# Designing a minibinder against YbeY

How can a small protein grip a surface where aromatic and aliphatic side chains lie among charges of both signs? It must cover the greasy patches while offering suitable partners to the polar groups it buries. That is the problem at this site on the bacterial endoribonuclease YbeY. Every structure here is a prediction, and every outcome is inferred from those predictions rather than measured.

Target sequence: MKAGEPGLALAVQYAVAEPRLPRWRLRRWAGYALAGAAADGLIDFQAAELNVRLVGQAEGRRLNADFRGRDYATNVLTFEYGVDPLGTARGDIVICAPVLAREAREQKKSFVDHATHLTIHGVLHALGYDHIKVREAKRMEALETRILARMGIADPYLLAD

Starting binder, 77 residues: MLNEFEFSEELKEFFEKLRKRNPEMAKAVLDMIEKRSDNMALIAYAGGNTVTITFRFKEENGKLRLTSEIEVKPKEQ

Computed backbone of the complex, before any changes:
């Protein structure tokens, strides 16, 4: 590990099988997101401990109802726990694989490209990035676009609307 | 929730010592443990699972390091 690169400890649980999202791919994507966030500098951290759980439609629906009060499965739920005094950020990320697959079909994206974006989005939220206020949303989206460009993935925010 | 969070006697002694030496660190760590444990309990419940979170503390070259590992398993019937 080179000096200055963020450390990463990643746990992955598969409540559903999703062969397109093996642990090595999720780890790679999280690494890109951490490197991008470290370069951006908004969040002062040295390492991240992240947990990713892939769930199906029914579990995703229950979780979204329990945590957000909405009776449908959403694509990603994130929980951030801050950065401890030694610089370790911690977060939990729940990804509903069937929702990602449906969204990719609807948006005419490859599943892998769509999952890359949403995984990075979830990691940035777990670090403390916010998407509620306009200025914060634009900063987070610009960072996501830069991270994705390094992986050869098109800007997900270039939509006609 | 599904389970109350309990500390081992060794961990309780460690936190008492940490609180005296570095109260800001102790508070930050306990707050994180409580919040994450609450969230993980709800996640485990939604899937019919149990969750174990293991916290390890190491002192190396005068620095305190905290690591955690999460294990989620289906509940036994």
């Amino acid at each position: 590990m080179k000096a200055g690169e963020p450390g990463l400890a990643l746990a992955v649980q598969y409540a559903v099988a999703e062969p397109r999202l093996p642990r090595w791919r999720l780890r790679r994507w999280a690494g890109y997101a951490l490197a991008g966030a470290a370069a951006d500098g908004l969040i002062d951290f040295q390492a991240a401990e992240l947990n990713v759980r892939l769930v199906g439609q029914a579990e995703g629906r229950r979780l979204n109802a329990d945590f957000r009060g909405r009776d449908y499965a959403t694509n990603v739920l994130t929980f951030e726990y801050g950065v401890d005094p030694l610089g370790t950020a911690r977060g939990d990320i729940v990804i509903c694989a069937p929702v990602l697959a449906r969204e990719a079909r609807e948006q005419k994206k490859s599943f892998v490209d769509h999952a890359t974006h949403l995984t990075i989005h979830g990691v940035l939220h777990a670090l403390g990035y916010d998407h509620i206020k306009v200025r914060e949303a634009k900063r987070m989206e610009a960072l996501e676009t830069r991270i994705l460009a390094r992986m050869g993935i098109a800007d997900p925010y270039l939509l006609a609307d | 929730m599904l389970n109350e969070f309990e500390f081992s006697e060794e961990l309780k002694e460690f936190f008492e010592k940490l609180r005296k030496r570095n109260p800001e660190m102790a508070k930050a760590v306990l707050d994180m443990i409580e919040k994450r444990s609450d969230n993980m309990a709800l996640i485990a419940y939604a899937g019919g699972n149990t969750v174990t979170i293991t916290f390890r503390f190491k002192e190396e070259n005068g620095k305190l390091r905290l690591t955690s590992e999460i294990e989620v398993k289906p509940k036994e019937q």

The binder's second helix lies along target L63, F67, Y81, P85, R90 and D92, while its second strand meets target Q13, E49, N51 and R90. Each step alters the incumbent, the best design so far, and is judged against it. Residues belong to the binder unless marked as the target's.

## Step 1

Problem: What follows from K35W/V72M, which enlarges one side chain in the second helix and one in the second strand?

Solution: Predicted binding is greatly reduced. In the incumbent, K35 rests on target Y81 and V72 on target Q13, but the variant has no reliable placement. Added bulk may crowd either spot. The starting design stays.

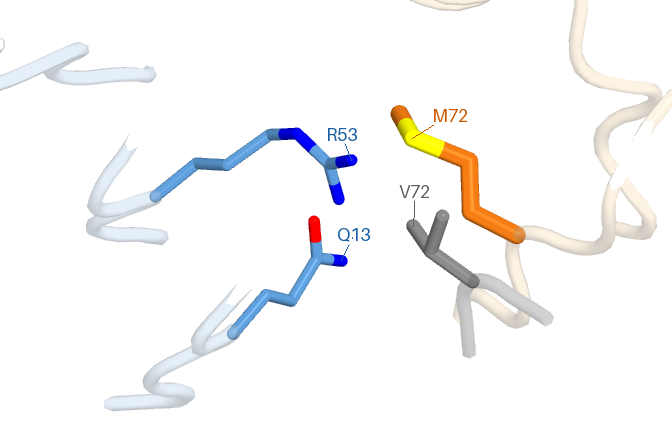
V72M is shown near target Q13 and R53, with the old side chain gray, the new one orange and target residues blue. Only one of the repeated predictions is pictured each time, with dashes for its possible hydrogen bonds; the description keeps to bonds found in a majority of the models.

## Step 2

Problem: How does the binder fare with two new lysines in its second helix, M40K/L42K?

Solution: The pair is predicted to be severely damaging and is dropped. Beforehand, M40 grazes target N51 and D92, and L42 lies against target F67. Afterward no convincing complex forms in the model, and this step alone cannot say which lysine is responsible.

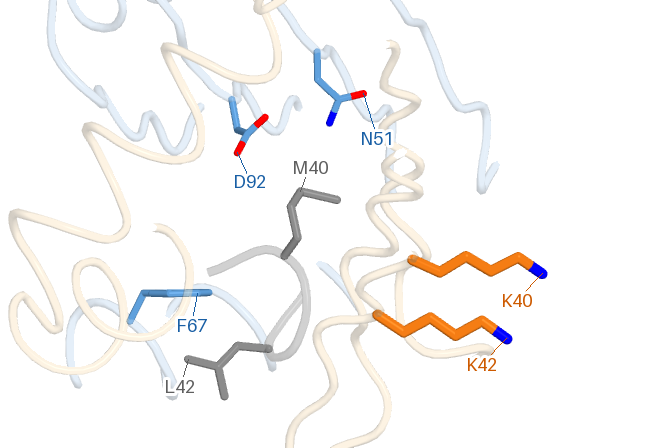
M40K/L42K is laid onto the earlier design's pose, with target N51, F67 and D92.

## Step 3

Problem: What does L42K do by itself?

Solution: It is predicted to be advantageous and joins the incumbent. K42 keeps the contact with target F67, plausibly through its hydrocarbon stem. Elsewhere, R36 gains a salt bridge to target E49, and M40 settles against target D92. The comparison implicates M40K in step 2, perhaps because that position is too enclosed for a charge.

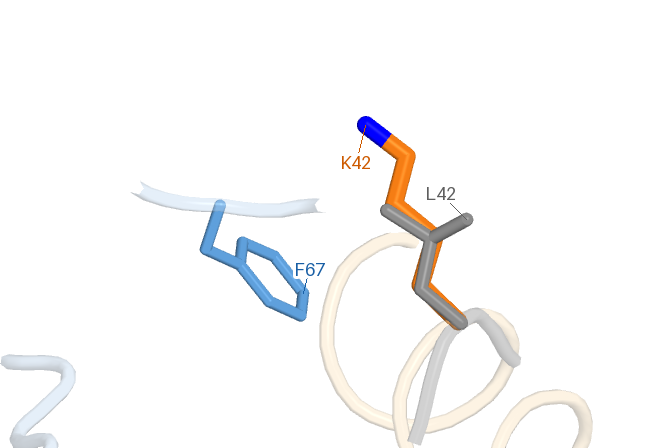
L42K is shown beside target F67.

## Step 4

Problem: N39G/N49D removes a side chain from the second helix and adds an acid to the first strand. What is the effect?

Solution: Predicted binding is sharply reduced, and the variant is set aside with its position on the target unresolved. N39 ordinarily touches target F67 and Y81 and hydrogen-bonds to the latter, whereas N49 only brushes target R53. Glycine gives up those side-chain contacts and tends to weaken helices, making it the likelier, though unproven, cause.

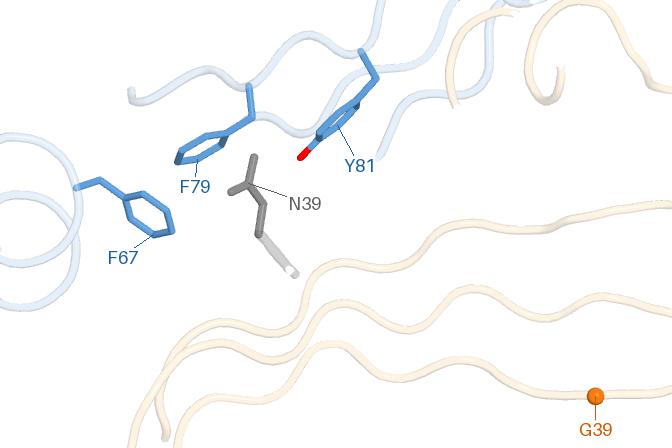
N39G is laid onto the earlier design's pose, with target F67, F79 and Y81.

## Step 5

Problem: What happens when L66K places a lysine in the second strand?

Solution: This substitution is predicted to be highly damaging, so the incumbent stands. L66 lies against target R90 and forms a backbone hydrogen bond with it; with K66, the model finds no dependable arrangement. Repulsion between the lysine and that arginine is a reasonable inference.

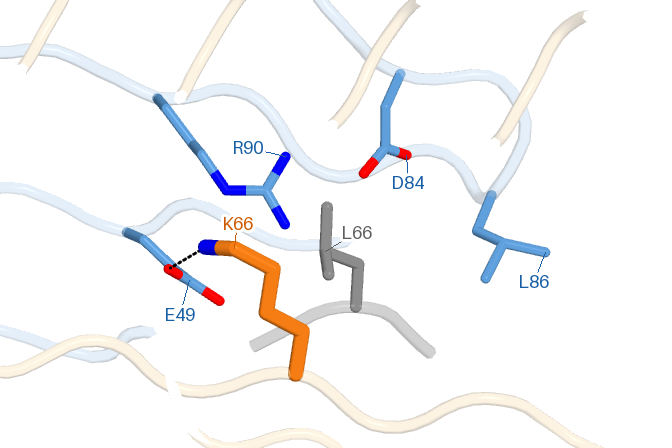
L66K is shown with target E49, D84, L86 and R90.

## Step 6

Problem: How does N39K/L66I, with a helix lysine and a branched strand residue, compare?

Solution: Predicted binding is much reduced, and neither substitution is kept. The variant does not dock convincingly. Lysine may be unable to copy N39's hydrogen bond to target Y81, or isoleucine may fit against target R90 less well than leucine. The two effects cannot be separated.

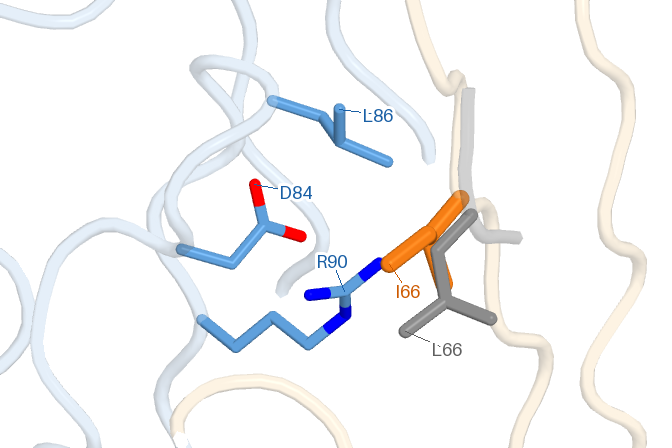
L66I is laid onto the earlier design's pose, with target D84, L86 and R90.

## Step 7

Problem: A28I/I43W enlarges two nonpolar residues in the second helix. What results?

Solution: The pair is predicted to be damaging and is discarded. Position 28 still touches target P85. W43 keeps isoleucine's contacts with target L63, F67 and F79 and also reaches target R53, D92 and V94. K35 gains a hydrogen bond to the backbone of target E80, but R36 loses its salt bridge to target E49 and N39 no longer packs against target Y81. The large ring may gain its contacts by displacing neighbors, although A28I could contribute.

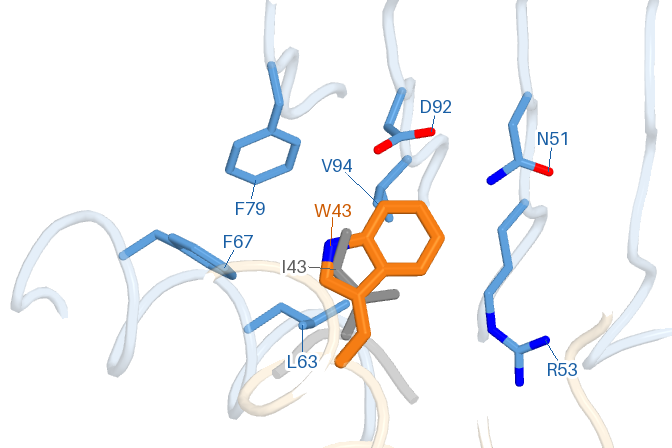
I43W is shown among target R53, L63, F67, F79, D92 and V94.

## Step 8

Problem: What comes of M32Q/I70N, which puts amides into the second helix and second strand?

Solution: Predicted binding is strongly reduced, leaving the incumbent in place. M32 normally leans on target R90 and I70 on target N51, while the variant has no trustworthy bound structure. Nonpolar side chains may shield these polar residues at less cost than amides, which need hydrogen-bond partners once buried.

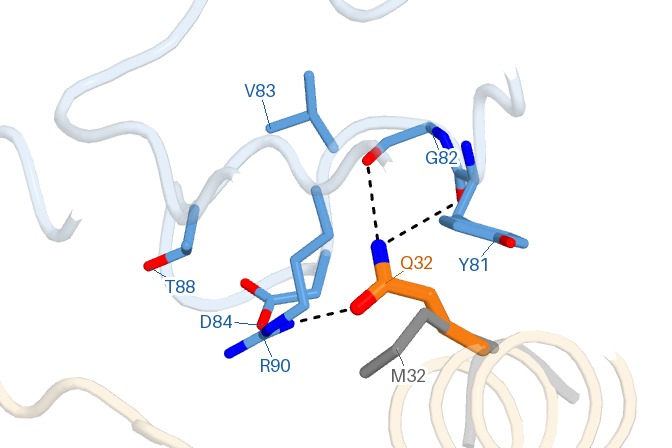
M32Q is shown near target Y81, D84, T88 and R90.

## Step 9

Problem: Y45F/I53Q removes a hydroxyl from the second helix and adds an amide to the first strand. How does it fare?

Solution: It is predicted to be very damaging and is abandoned. Neither original residue touches the target consistently, so contacts do not explain why the modelled complex becomes unreliable. Glutamine at 53 might disturb the binder's own core.

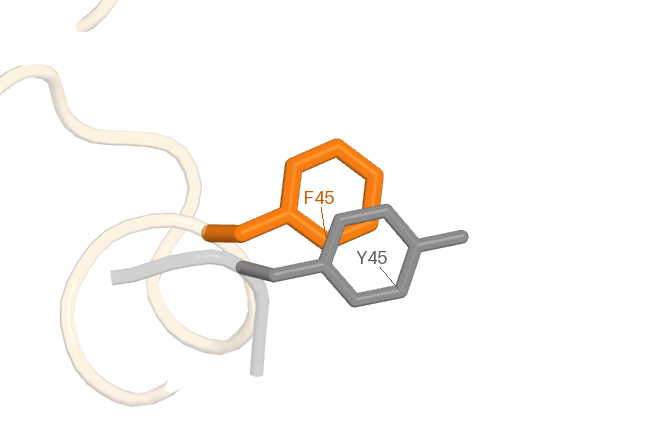
Y45F is shown with no target residue close enough to draw.

## Step 10

Problem: What is the effect of two new aromatic rings, K35W/T67Y, in the second helix and second strand?

Solution: Predicted binding is heavily reduced, with no settled docking geometry, and the incumbent remains. K35 had rested on target Y81, while T67 had only skimmed target E49 and R90. Both variants carrying K35W fare poorly, which casts suspicion on tryptophan without isolating it.

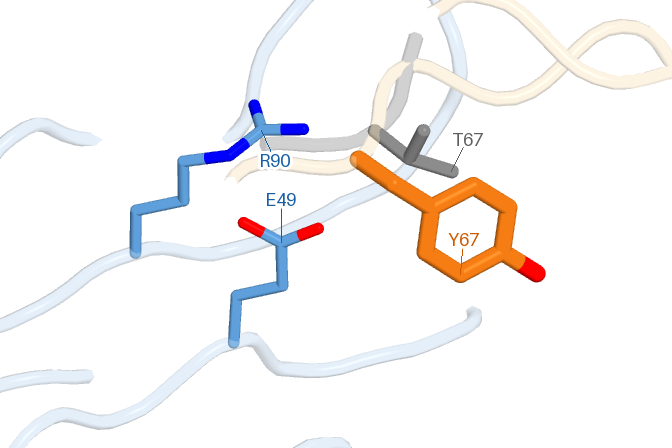
T67Y is shown near target E49 and R90.

## Step 11

Problem: What does E4G/V72L do, changing a loop and the second strand?

Solution: Predicted binding is improved, and both substitutions are carried forward. Position 4 has no lasting target contact before or after. V72 had packed against target Q13, whereas L72 only lightly touches target Q13 and R53. These contacts do not account for the gain.

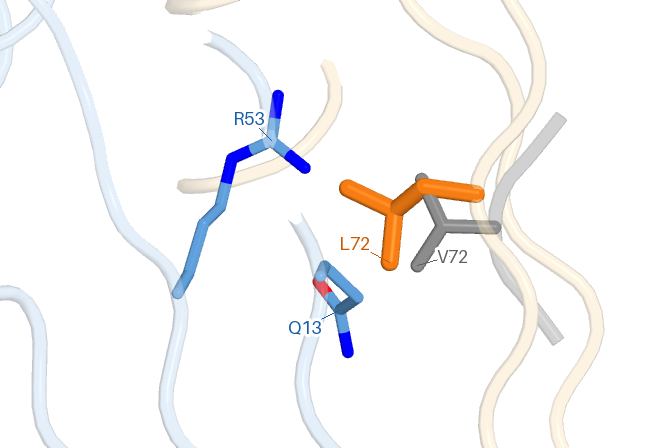
V72L is shown near target Q13 and R53.

## Step 12

Problem: D38K/T67S reverses a charge in the second helix and trims a methyl group from the second strand. What follows?

Solution: The pair is predicted to be advantageous and enters the incumbent. Position 38 stays clear of the target, and S67 grazes target E49 and R90 as threonine did. However, M25 and A28 now reach target D84 and R36 hydrogen-bonds to the backbone of target G91, while V29 leaves target P85. The benefit may come from a small shift of the helix, caused by either substitution.

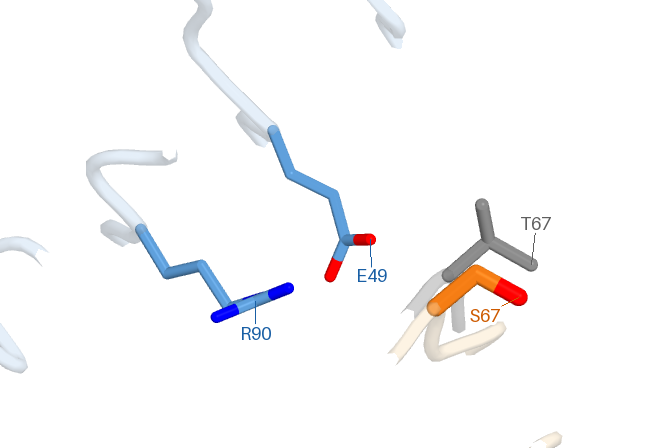
T67S is shown near target E49 and R90.

## Step 13

Problem: How does the design respond to N49Y in the first strand?

Solution: Predicted binding is greatly reduced, so N49 stays. Asparagine hardly meets target R53, whereas tyrosine lies against it and hydrogen-bonds to it, and L72 also closes on that arginine. The added contacts leave the loss unexplained, a reminder that a new hydrogen bond need not improve a design.

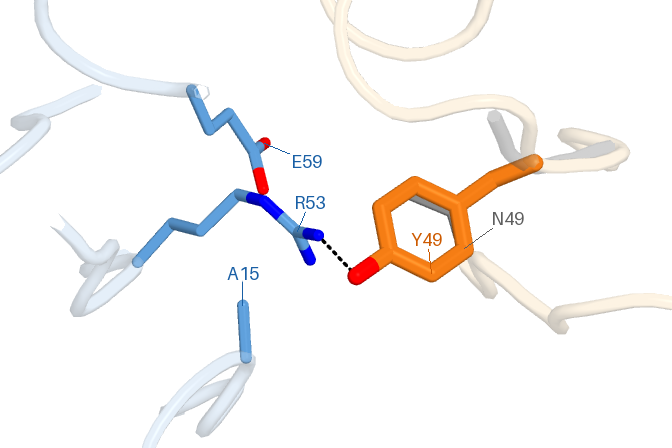
N49Y is shown with target A15, R53 and E59.

## Step 14

Problem: What happens with M25E/L66Q, which makes the second helix and second strand more polar?

Solution: The pair is predicted to be tolerated, but brings no clear gain and is not adopted. E25 keeps methionine's contact with target P85 and loses target D84. A28 also leaves target D84, and M32 leaves target R90. Q66 preserves both the packing and the backbone hydrogen bond to target R90. Position 66 can thus be polar, consistent with charge being the trouble in step 5.

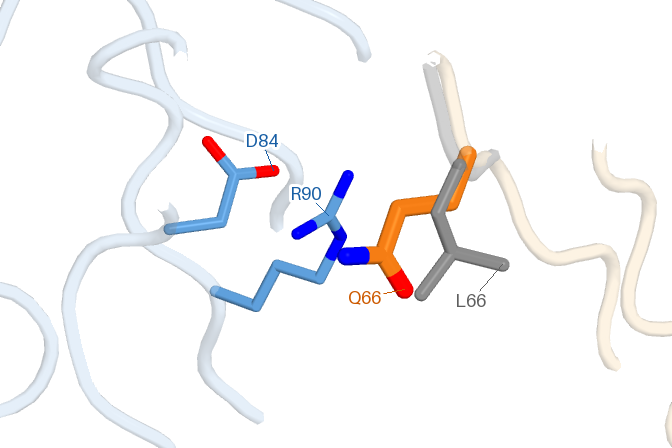
L66Q is shown beside target D84 and R90.

## Step 15

Problem: A46Q/R65F brings an amide to the second helix and a ring to the second strand. What is the outcome?

Solution: Predicted binding is reduced, and the incumbent holds. Q46 retains alanine's backbone hydrogen bond to target R62 and contact with target L63, adding packing on target R62 and a hydrogen bond to target D66. K42 trades its hydrogen bond to that aspartate's backbone for a salt bridge. Meanwhile, F65 loses arginine's contact with target L86, and K63 lets go of it too. Uncovering that leucine may outweigh the polar gains.

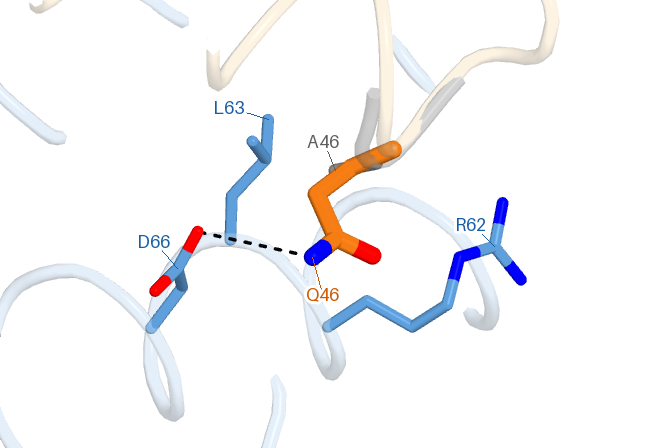
A46Q is shown with target R62, L63 and D66.

## Step 16

Problem: What does V29I/F55Y achieve by adding a carbon to the second helix and a hydroxyl to the first strand?

Solution: This combination is predicted to be advantageous and becomes the incumbent. I29 reaches target P85, which valine no longer touched steadily; position 55 remains out of contact. M25 moves onto target L86, N39 onto target Y81 and M40 onto target D92. M25 and A28 release target D84, and M32 releases target Y81. Better nonpolar coverage of the target loop is a plausible cause, though F55Y may help internally.

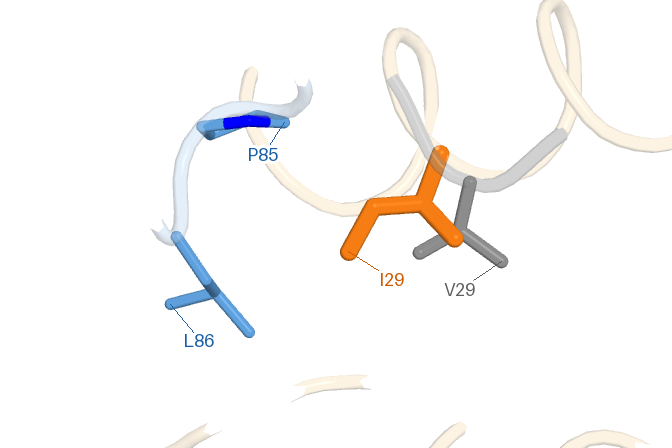
V29I is shown near target P85 and L86.

## Step 17

Problem: How does N39H/R65E, with a helix histidine and a strand glutamate, compare?

Solution: It is predicted to be damaging and is not retained. H39 keeps asparagine's packing and hydrogen bond with target Y81 but exchanges target F67 for target F79. R65 had skimmed target A47, L86 and T88; E65 skims only the leucine. I29 also loses target P85, and F57 loses target L86, so a looser hold on that loop may be responsible.

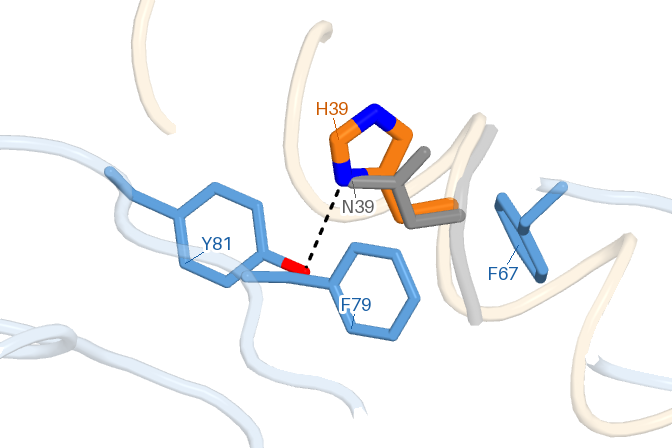
N39H is shown with target F67, F79 and Y81.

## What this target wants

The best design comes from step 16 and carries E4G/V29I/D38K/L42K/F55Y/T67S/V72L. Its predicted binding is greatly improved over the start, and its interface is modelled with confidence.

Final sequence: MLNGFEFSEELKEFFEKLRKRNPEMAKAILDMIEKRSKNMAKIAYAGGNTVTITYRFKEENGKLRLSSEIELKPKEQ

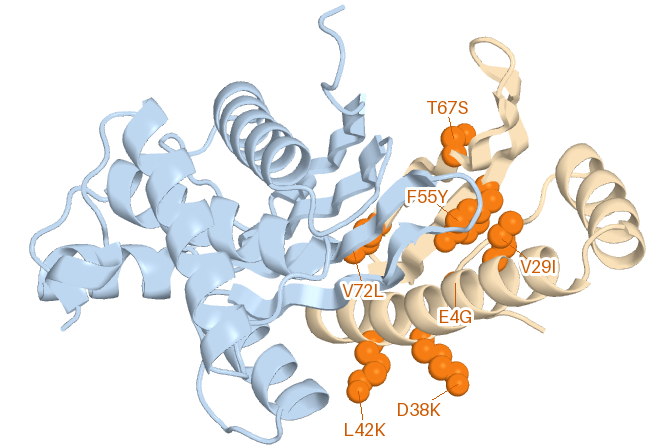
The whole final complex is shown with the target pale blue, the binder pale orange and side chains that differ from the start as orange spheres.

The predictions favor nonpolar coverage of target P85 and L86, supplied by M25, A28, I29, F57 and L64. Along the helix, they favor K35 and the compact amide N39 against target Y81, R36 paired with target D92, and methionines at 32 and 40. Lysine at 42 lies over target F67 and hydrogen-bonds to the backbone of target D66, while medium-sized I43 and small A46 cover target L63.

On the strand, the models favor an uncharged residue at 66, leucine or possibly glutamine, beside target R90. S68 hydrogen-bonds to target E49, and aliphatic I70 and L72 meet target N51 and Q13.

The clearest things to avoid are lysine at 40 or 66 and tyrosine at 49. Evidence from paired substitutions also argues, less firmly, against tryptophan at 35 or 43, amides at 32 and 70 together, and replacing N39 or R65.